# Editing an antibody Fv against ThiS

Target, the bacterial thiamine biosynthesis protein ThiS: METVSVNGNIIEWTEGMTVRDVLNVMKYTFKLLIVDVNGEHVKRDQYDTYKVPKNSEVNVIHLMSGG

Starting antibody Fv: VH: EVQLVQSGAEVKKPGASVKVSCKASGFDVDNFLAHWVRQRPGQGLEWIGWIILEDGQEMFDPKFQGKARITVDASISTAYLELSRLRSDDTAVYYCSRGFLHYWGQGTLVTVSS VL: AVVMTQTPLSLPVTLGQPASISCKSSQSAYDAFGNTNLNWFQQRPGQSPKRLIYLASNRASGVPDRFSGSGSGTDFTLKISRVEAEDLGVYYCWQVGGGGFTFGQGTKLEIK

In silico complex, binder last:
């Protein structure tokens, strides 16, 4: 089974998996997320098209507006 | 391949300003998230701040608020750190970094002396 | 503001022996997703820092398995099971989210 790490959580990787797919699997529903794939920032308008490589390190943080 | 190349060493007098550049290659030009970190002689790392181009949002450690500015020229894949009202204790190596500190530039020595 | 406290600040070692470095945060490192965003960096003499450990316990790509991280909440540890000459340098913890973006003071790993 091929995998990716998302905030340290191991999930199954499938060919063509996008950042949007990763966020859906993790149920990350917050607005104002910052997503990094292997050290590259992925813009919000790229979530549906940016393909995540197998064995990637994906990091997601949430910007808290009212902190 | 990912590379971060910083501008050369600077020598400044107290009260001056300095602008350090950090040019990235191997990334998508529009995907800018850049950090700046300094290291004073014989001391540890200090996070200065970051910028995310998508939001246009800078965030700084409180110590650097009002002293530092971070800007980006996306057309040449370059981030800048500008420091104003330099003091001798601003003498340090200044590093740029991308991602969550995944990639680091070679550092830029800024010397502030009278 | 978050304060990250490392101990010891200087750690003399014998090659081939284990080393252990502590990092304590003044505030919890848990983020909005319940993850611990505590990271470890290595800086060899004359070099830029290099990422070793992310999210408290995950080795970054290319980091040898003699490096391990552990801890949660406010107390974290970096261990080197058998110190090699290339491991000499300064080690920093760094917190992302949860209370700020702050480095510890650093721990210098040096030969006895």
């Amino acid at each position: 089974m091929e995998t990716v790490s998302v905030n340290g959580n191991i999930i199954e990787w499938t060919e063509g998996m996008t950042v949007r797919d990763v966020l859906n699997v993790m149920k990350y529903t917050f607005k104002l997320l910052i997503v990094d794939v292997n050290g590259e920032h992925v813009k919000r308008d790229q979530y549906d098209t940016y393909k995540v490589p197998k064995n990637s390190e994906v990091n997601v943080i949430h910007l808290m507006s009212g902190g | 391949e990912v590379q971060l190349v910083q501008s050369g060493a600077e020598v400044k007098k107290p009260g001056a300003s300095v602008k350090v550049s950090c040019k990235a290659s191997g990334f998508d030009v529009d995907n800018f998230l850049a950090h700046w970190v300094r290291q004073r002689p014989g001391q540890g790392l200090e996070w200065i701040g970051w910028i995310i181009l998508e939001d246009g949002q800078e965030m700084f450690d409180p110590k650097f608020q009002g002293k530092a500015r971070i800007t980006v020229d996306a057309s040449i894949s370059t981030a800048y750190l500008e420091l104003s009202r330099l003091r001798s204790d601003d003498t340090a190596v200044y590093y740029c970094s991308r991602g969550f500190l995944h990639y680091w530039g070679q550092g830029t020595l800024v010397t502030v002396s009278s | 503001a978050v304060v990250m406290t490392q101990t010891p600040l200087s750690l003399p070692v014998t090659l081939g022996q284990p080393a252990s470095i502590s990092c304590k945060s003044s505030q919890s490192a848990y983020d909005a997703f319940g993850n611990t965003n505590l990271n470890w960096f290595q800086q060899r003499p004359g070099q830029s820092p290099k990422r070793l450990i992310y999210l408290a316990s995950n080795r970054a790509s290319g980091v040898p398995d003699r490096f391990s991280g552990s801890g949660s909440g406010t107390d974290f540890t970096l261990k080197i099971s058998r110190v090699e000459a290339e491991d000499l340098g300064v080690y920093y913890c760094w917190q992302v989210g949860g209370g700020g973006f702050t480095f510890g003071q650093g721990t210098k790993l040096e030969i006895k």

The site spans the target's strands and loops, including hydrophobic I34 and I61, acidic E40 and E57, and H41, with basic R44 in a helix. Numbering is sequential along each chain, and binder residues are marked heavy or light.

Every structure and binding outcome here is computed rather than measured. Each variant is compared with the baseline, the best design so far.

## Light Y54->D

Problem: Light Y54, a framework residue, packs against target E57. Classify this edit's predicted effect on affinity: enhancing, neutral or detrimental?

Solution: Strongly detrimental. No reliable pose emerges. Losing the aromatic ring probably removes useful packing, and aspartate may also repel the target's glutamate.

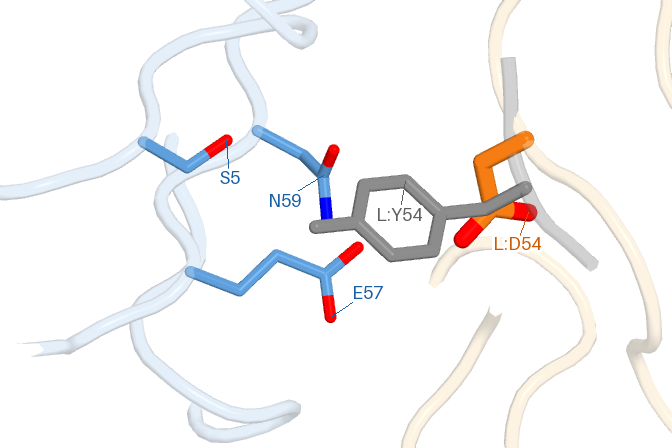
Light Y54->D near target S5, E57 and N59, with the old side chain gray, the new one orange and target residues blue. Only one of the repeated predictions is pictured each time, with dashes for its possible hydrogen bonds; the text follows the consensus of the predictions, so the two can differ.

## Heavy G99->P + light N35->L

Problem: Heavy G99 (CDR-H3) grazes target D36 and G39, while light N35 (CDR-L1) brushes target N7, N9 and Y28. Is this variant expected to keep, gain or lose binding?

Solution: Likely to lose binding. Its placement is uncertain. Proline may constrain the loop, or leucine may suit its polar surroundings poorly.

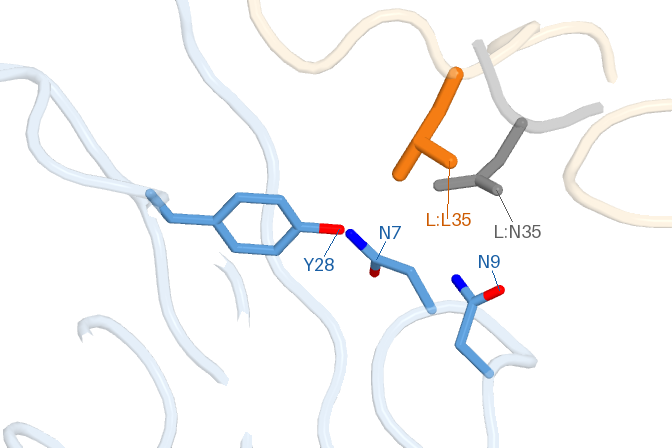
Light N35->L near target N7, N9 and Y28.

## Heavy G99->I + light Y54->V

Problem: Heavy G99 lies by target D36 and G39, and light Y54 rests on target E57. Do these edits hurt predicted binding?

Solution: Yes, badly, and no dependable pose remains. Isoleucine may crowd the glycine's space, while valine cannot match tyrosine's reach.

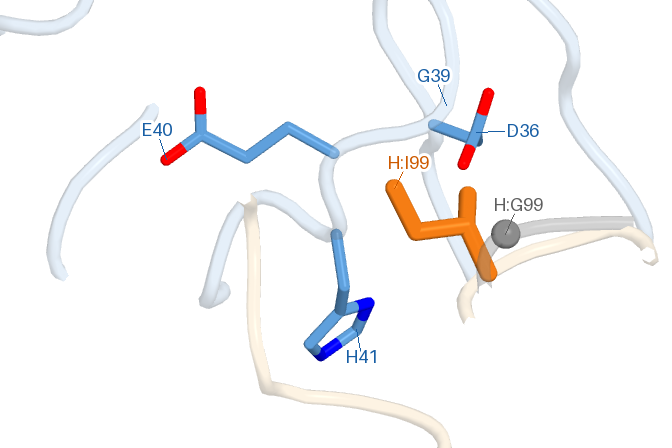
Heavy G99->I, overlaid on the earlier pose, near target D36, G39, E40 and H41.

## Heavy F27->T + heavy E54->M

Problem: Heavy F27 (CDR-H1) packs against target E40. Heavy E54 (CDR-H2) hydrogen-bonds to target H41 and the R44 backbone, packs against K43 and R44, and salt-bridges R44. Tell me whether these edits affect modelled binding.

Solution: They seem to: binding weakens sharply, with no trustworthy pose. Methionine cannot form the salt bridge and threonine offers less packing surface, so either could be responsible.

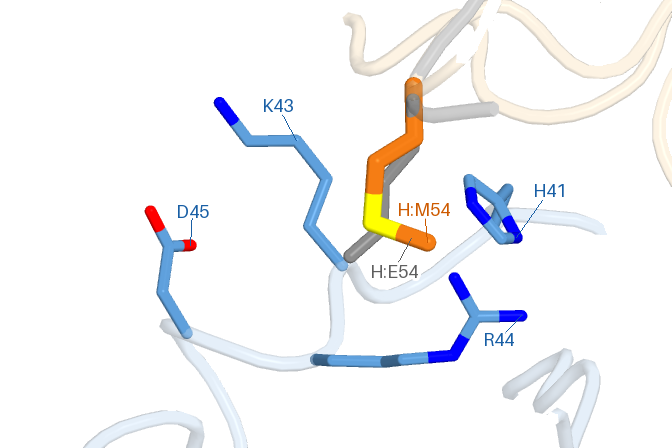
Heavy E54->M, overlaid on the earlier pose, near target H41, K43, R44 and D45.

## Heavy E54->R

Problem: Heavy E54 engages target H41, K43 and R44. Is this edit predicted to be enhancing, neutral or detrimental?

Solution: Detrimental. The arginine puts positive charge near target K43, the glutamate's bonds vanish, and heavy D55 also loses its salt bridge to target R44. This basic patch apparently wants an acidic partner.

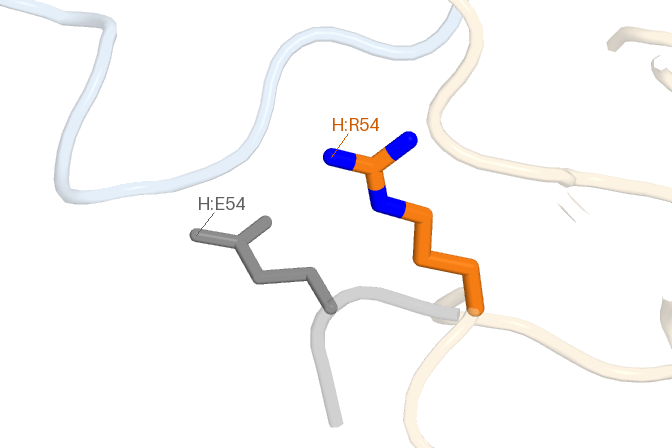
Heavy E54->R, with the old binder overlaid on the new pose and no target residue near enough to draw.

## Heavy F27->L + light Y54->R

Problem: Heavy F27 lies against target E40, and light Y54 against target E57. Should we expect this variant to keep, gain or lose binding?

Solution: Likely to lose binding. Arginine could in principle pair with target E57, but the model settles on no firm pose. Losing either aromatic ring may explain the decline.

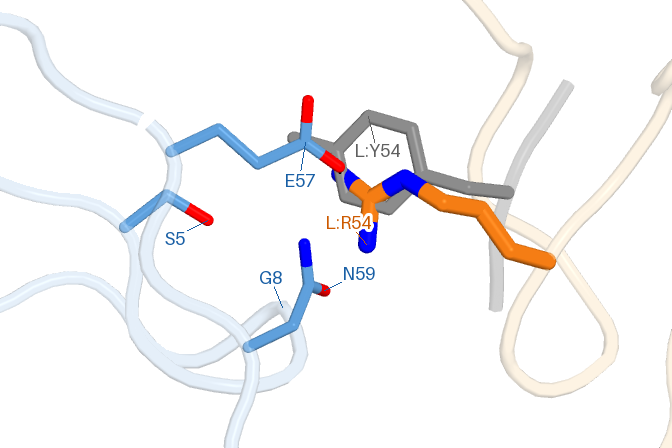
Light Y54->R near target S5, G8, E57 and N59.

## Heavy G99->Y + heavy Y103->F

Problem: Heavy G99 skims target D36 and G39. Heavy Y103 (CDR-H3) hydrogen-bonds to the target's N38 backbone and packs against G39. Does this pair hurt predicted binding?

Solution: Yes, severely, leaving the pose unresolved. A ring may not fit in place of glycine, and phenylalanine lacks tyrosine's hydrogen-bonding hydroxyl.

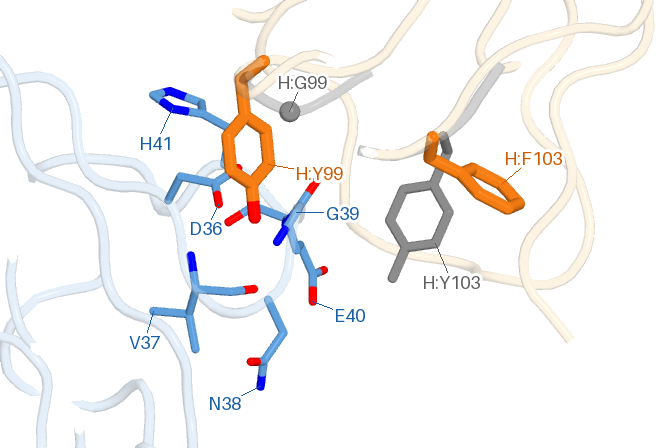
Heavy G99->Y + heavy Y103->F, overlaid on the earlier pose, near target D36 through H41.

## Heavy F32->M + heavy G99->R

Problem: Heavy F32 (CDR-H1) makes glancing contact with target H41, as heavy G99 does with target D36 and G39. Tell me whether these edits affect computed binding.

Solution: They seem to: binding weakens greatly, and no convincing pose appears. Heavy position 99 may tolerate only glycine, though each replacement comes with a second edit that could share the blame.

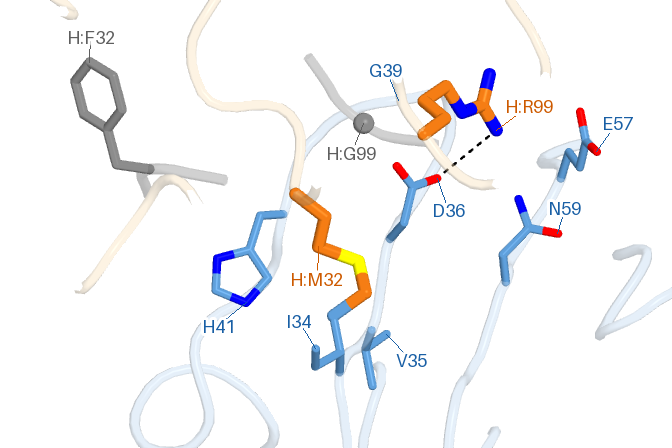
Heavy F32->M + heavy G99->R near target I34, D36, G39, H41 and E57.

## Heavy F100->H

Problem: Heavy F100 (CDR-H3) packs against target I34, D36, N59 and I61. Classify the edit's predicted effect: enhancing, neutral or detrimental?

Solution: Neutral. Histidine keeps only the packing against target I61, so the contacts do not explain why it fares about as well. The starting design remains the baseline.

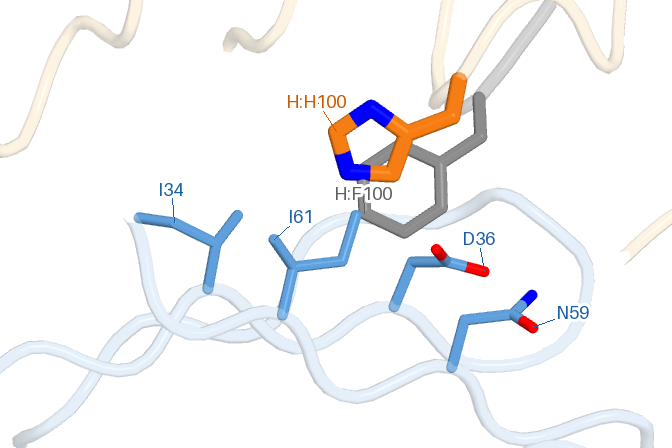
Heavy F100->H near target I34, D36, N59 and I61.

## Heavy D28->T + light F33->Y

Problem: Heavy D28 (CDR-H1) makes a backbone hydrogen bond to target E40. Light F33 (CDR-L1) packs against target Y28, F30, L33, V60, I61 and H62. Is this variant expected to keep, gain or lose binding?

Solution: Likely to gain binding, and both edits enter the baseline. Threonine keeps the backbone bond and removes an acid beside target E40. Tyrosine still packs against target Y28, F30 and L33 and adds hydrogen bonds to the T29 and F30 backbone. Its other contacts go, as does light A32's with target H62. Reduced repulsion, the new bonds or both may account for the gain.

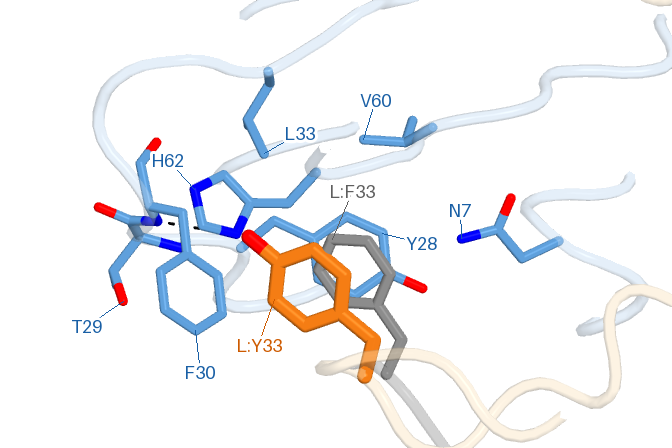
Light F33->Y near target Y28, T29, F30, L33, V60 and H62.

## Heavy V29->N + heavy H102->Y

Problem: Heavy V29 (CDR-H1) makes a backbone hydrogen bond to target E40 and packs against E40 and Y50. Heavy H102 (CDR-H3) touches target G39 and hydrogen-bonds to E57. Do these edits hurt predicted binding?

Solution: No, they help, and both carry forward. Asparagine keeps the backbone bond and trades valine's packing for a hydrogen bond to the target's H41 backbone. Tyrosine retains histidine's contacts and adds packing against target N38 and E57. Heavy T28 now packs against target E40, and heavy F100 gains a backbone bond to target D36. Both loops may sit more snugly, though neither edit is tested alone.

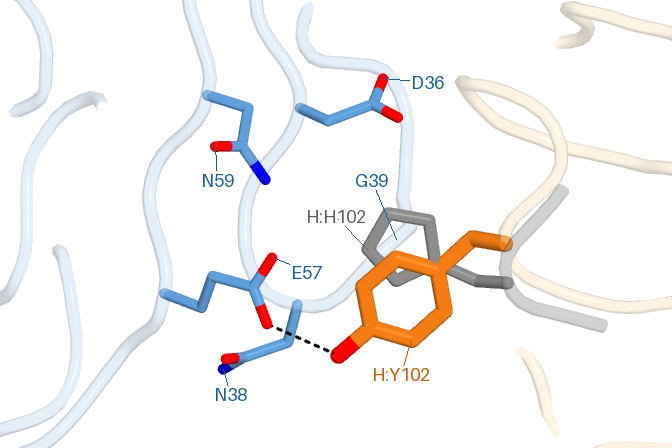
Heavy H102->Y near target D36, N38, G39, E57 and N59.

## Heavy T28->P + heavy D55->P

Problem: Heavy T28 packs against target E40 and hydrogen-bonds to it through backbone and side chain. Heavy D55 (CDR-H2) salt-bridges target R44. Tell me whether these edits affect modelled binding.

Solution: They seem to: binding weakens. Heavy P28 only packs against target E40, now joined by heavy N29, and heavy P55 holds no lasting contact. Heavy N29 and E54 lose their bonds to target H41, and heavy E54 loses its salt bridge. Proline, with no backbone NH or charge, probably disrupts this polar network.

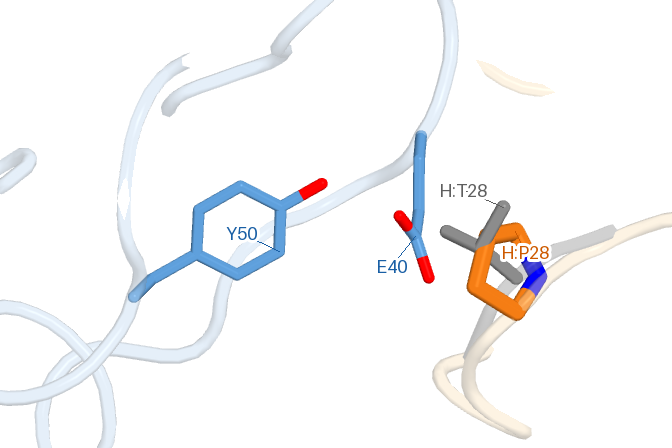
Heavy T28->P near target E40 and Y50.

## Heavy L33->M + light Y54->T

Problem: Heavy L33 (CDR-H1) packs against target H41, and light Y54 against target E57. Is the predicted effect enhancing, neutral or detrimental?

Solution: Strongly detrimental, with no credible pose. The decline fits a need for the ring at light position 54, although the more flexible methionine may contribute.

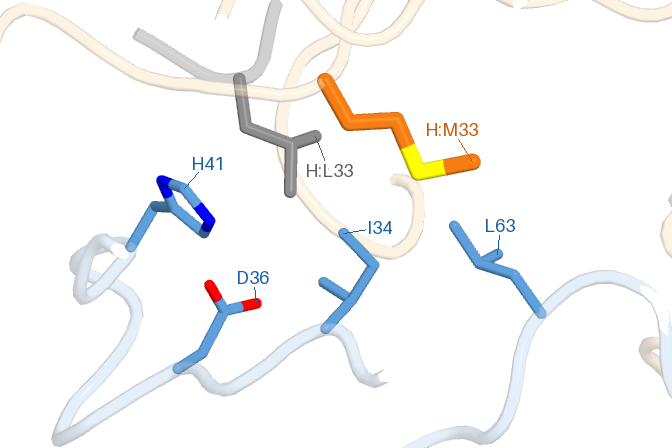
Heavy L33->M near target I34, D36, H41 and L63.

## Heavy F27->T

Problem: Heavy F27 rests on target E40. Is this variant expected to keep, gain or lose binding?

Solution: Likely to lose binding, by a wide margin. Threonine hardly reaches target E40, and neighboring heavy T28 loses both its hydrogen bonds and its packing there. The phenyl ring probably helps hold CDR-H1 in position.

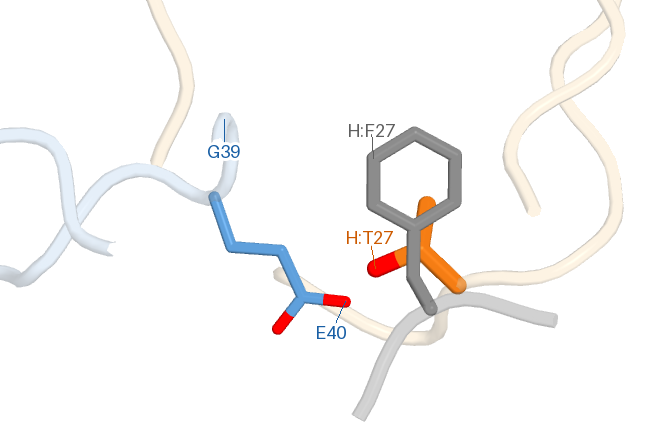
Heavy F27->T near target G39 and E40.

## Heavy F100->I

Problem: Heavy F100 packs against target I34, D36, N59 and I61, with a backbone hydrogen bond to D36. Does this edit hurt predicted binding?

Solution: No, it helps, and it joins the baseline. Isoleucine keeps all those contacts, while heavy N29 loses its bond to target H41 and heavy W50 its packing against target I34. The contacts do not explain the gain; a branched aliphatic side chain may simply fit better than a ring.

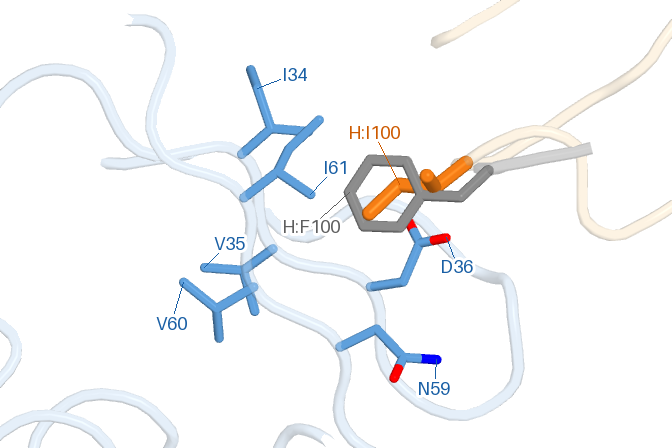
Heavy F100->I near target I34, V35, D36, N59, V60 and I61.

## What ThiS wants from a binder

The best design combines heavy D28->T + heavy V29->N + heavy F100->I + heavy H102->Y + light F33->Y. It is predicted to bind far better than the start, with a confidently modelled interface.

Final sequence: VH: EVQLVQSGAEVKKPGASVKVSCKASGFTNDNFLAHWVRQRPGQGLEWIGWIILEDGQEMFDPKFQGKARITVDASISTAYLELSRLRSDDTAVYYCSRGILYYWGQGTLVTVSS VL: AVVMTQTPLSLPVTLGQPASISCKSSQSAYDAYGNTNLNWFQQRPGQSPKRLIYLASNRASGVPDRFSGSGSGTDFTLKISRVEAEDLGVYYCWQVGGGGFTFGQGTKLEIK

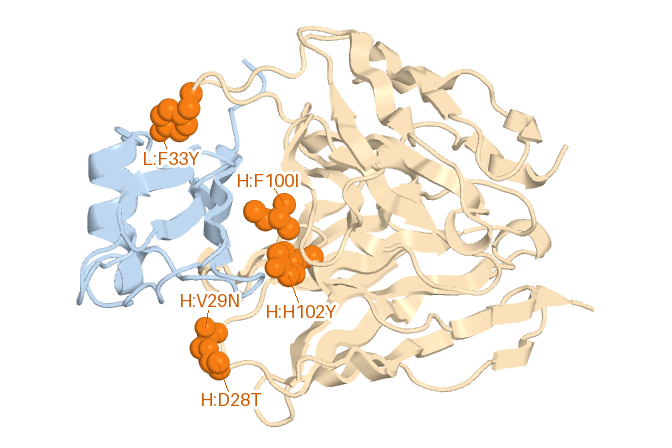
The final complex, with the target pale blue, the binder pale orange and the changed side chains as orange spheres.

The predictions favor aromatic rings against the target's glutamates, heavy F27 on E40 and light Y54 on E57, and acids at heavy 54 and 55 facing target R44. Isoleucine at heavy 100 suits the target's I34 and I61 patch.

With support only from paired edits, they also favor small, neutral hydrogen-bonders at heavy 28 and 29 beside target E40, and tyrosines at heavy 102 and light 33, which both pack and hydrogen-bond. Heavy G99 and Y103 appear best left alone.

The predictions argue against shrinking heavy F27, replacing light Y54, pointing positive charge at target K43 and R44, or placing prolines in the polar network of CDR-H1 and CDR-H2.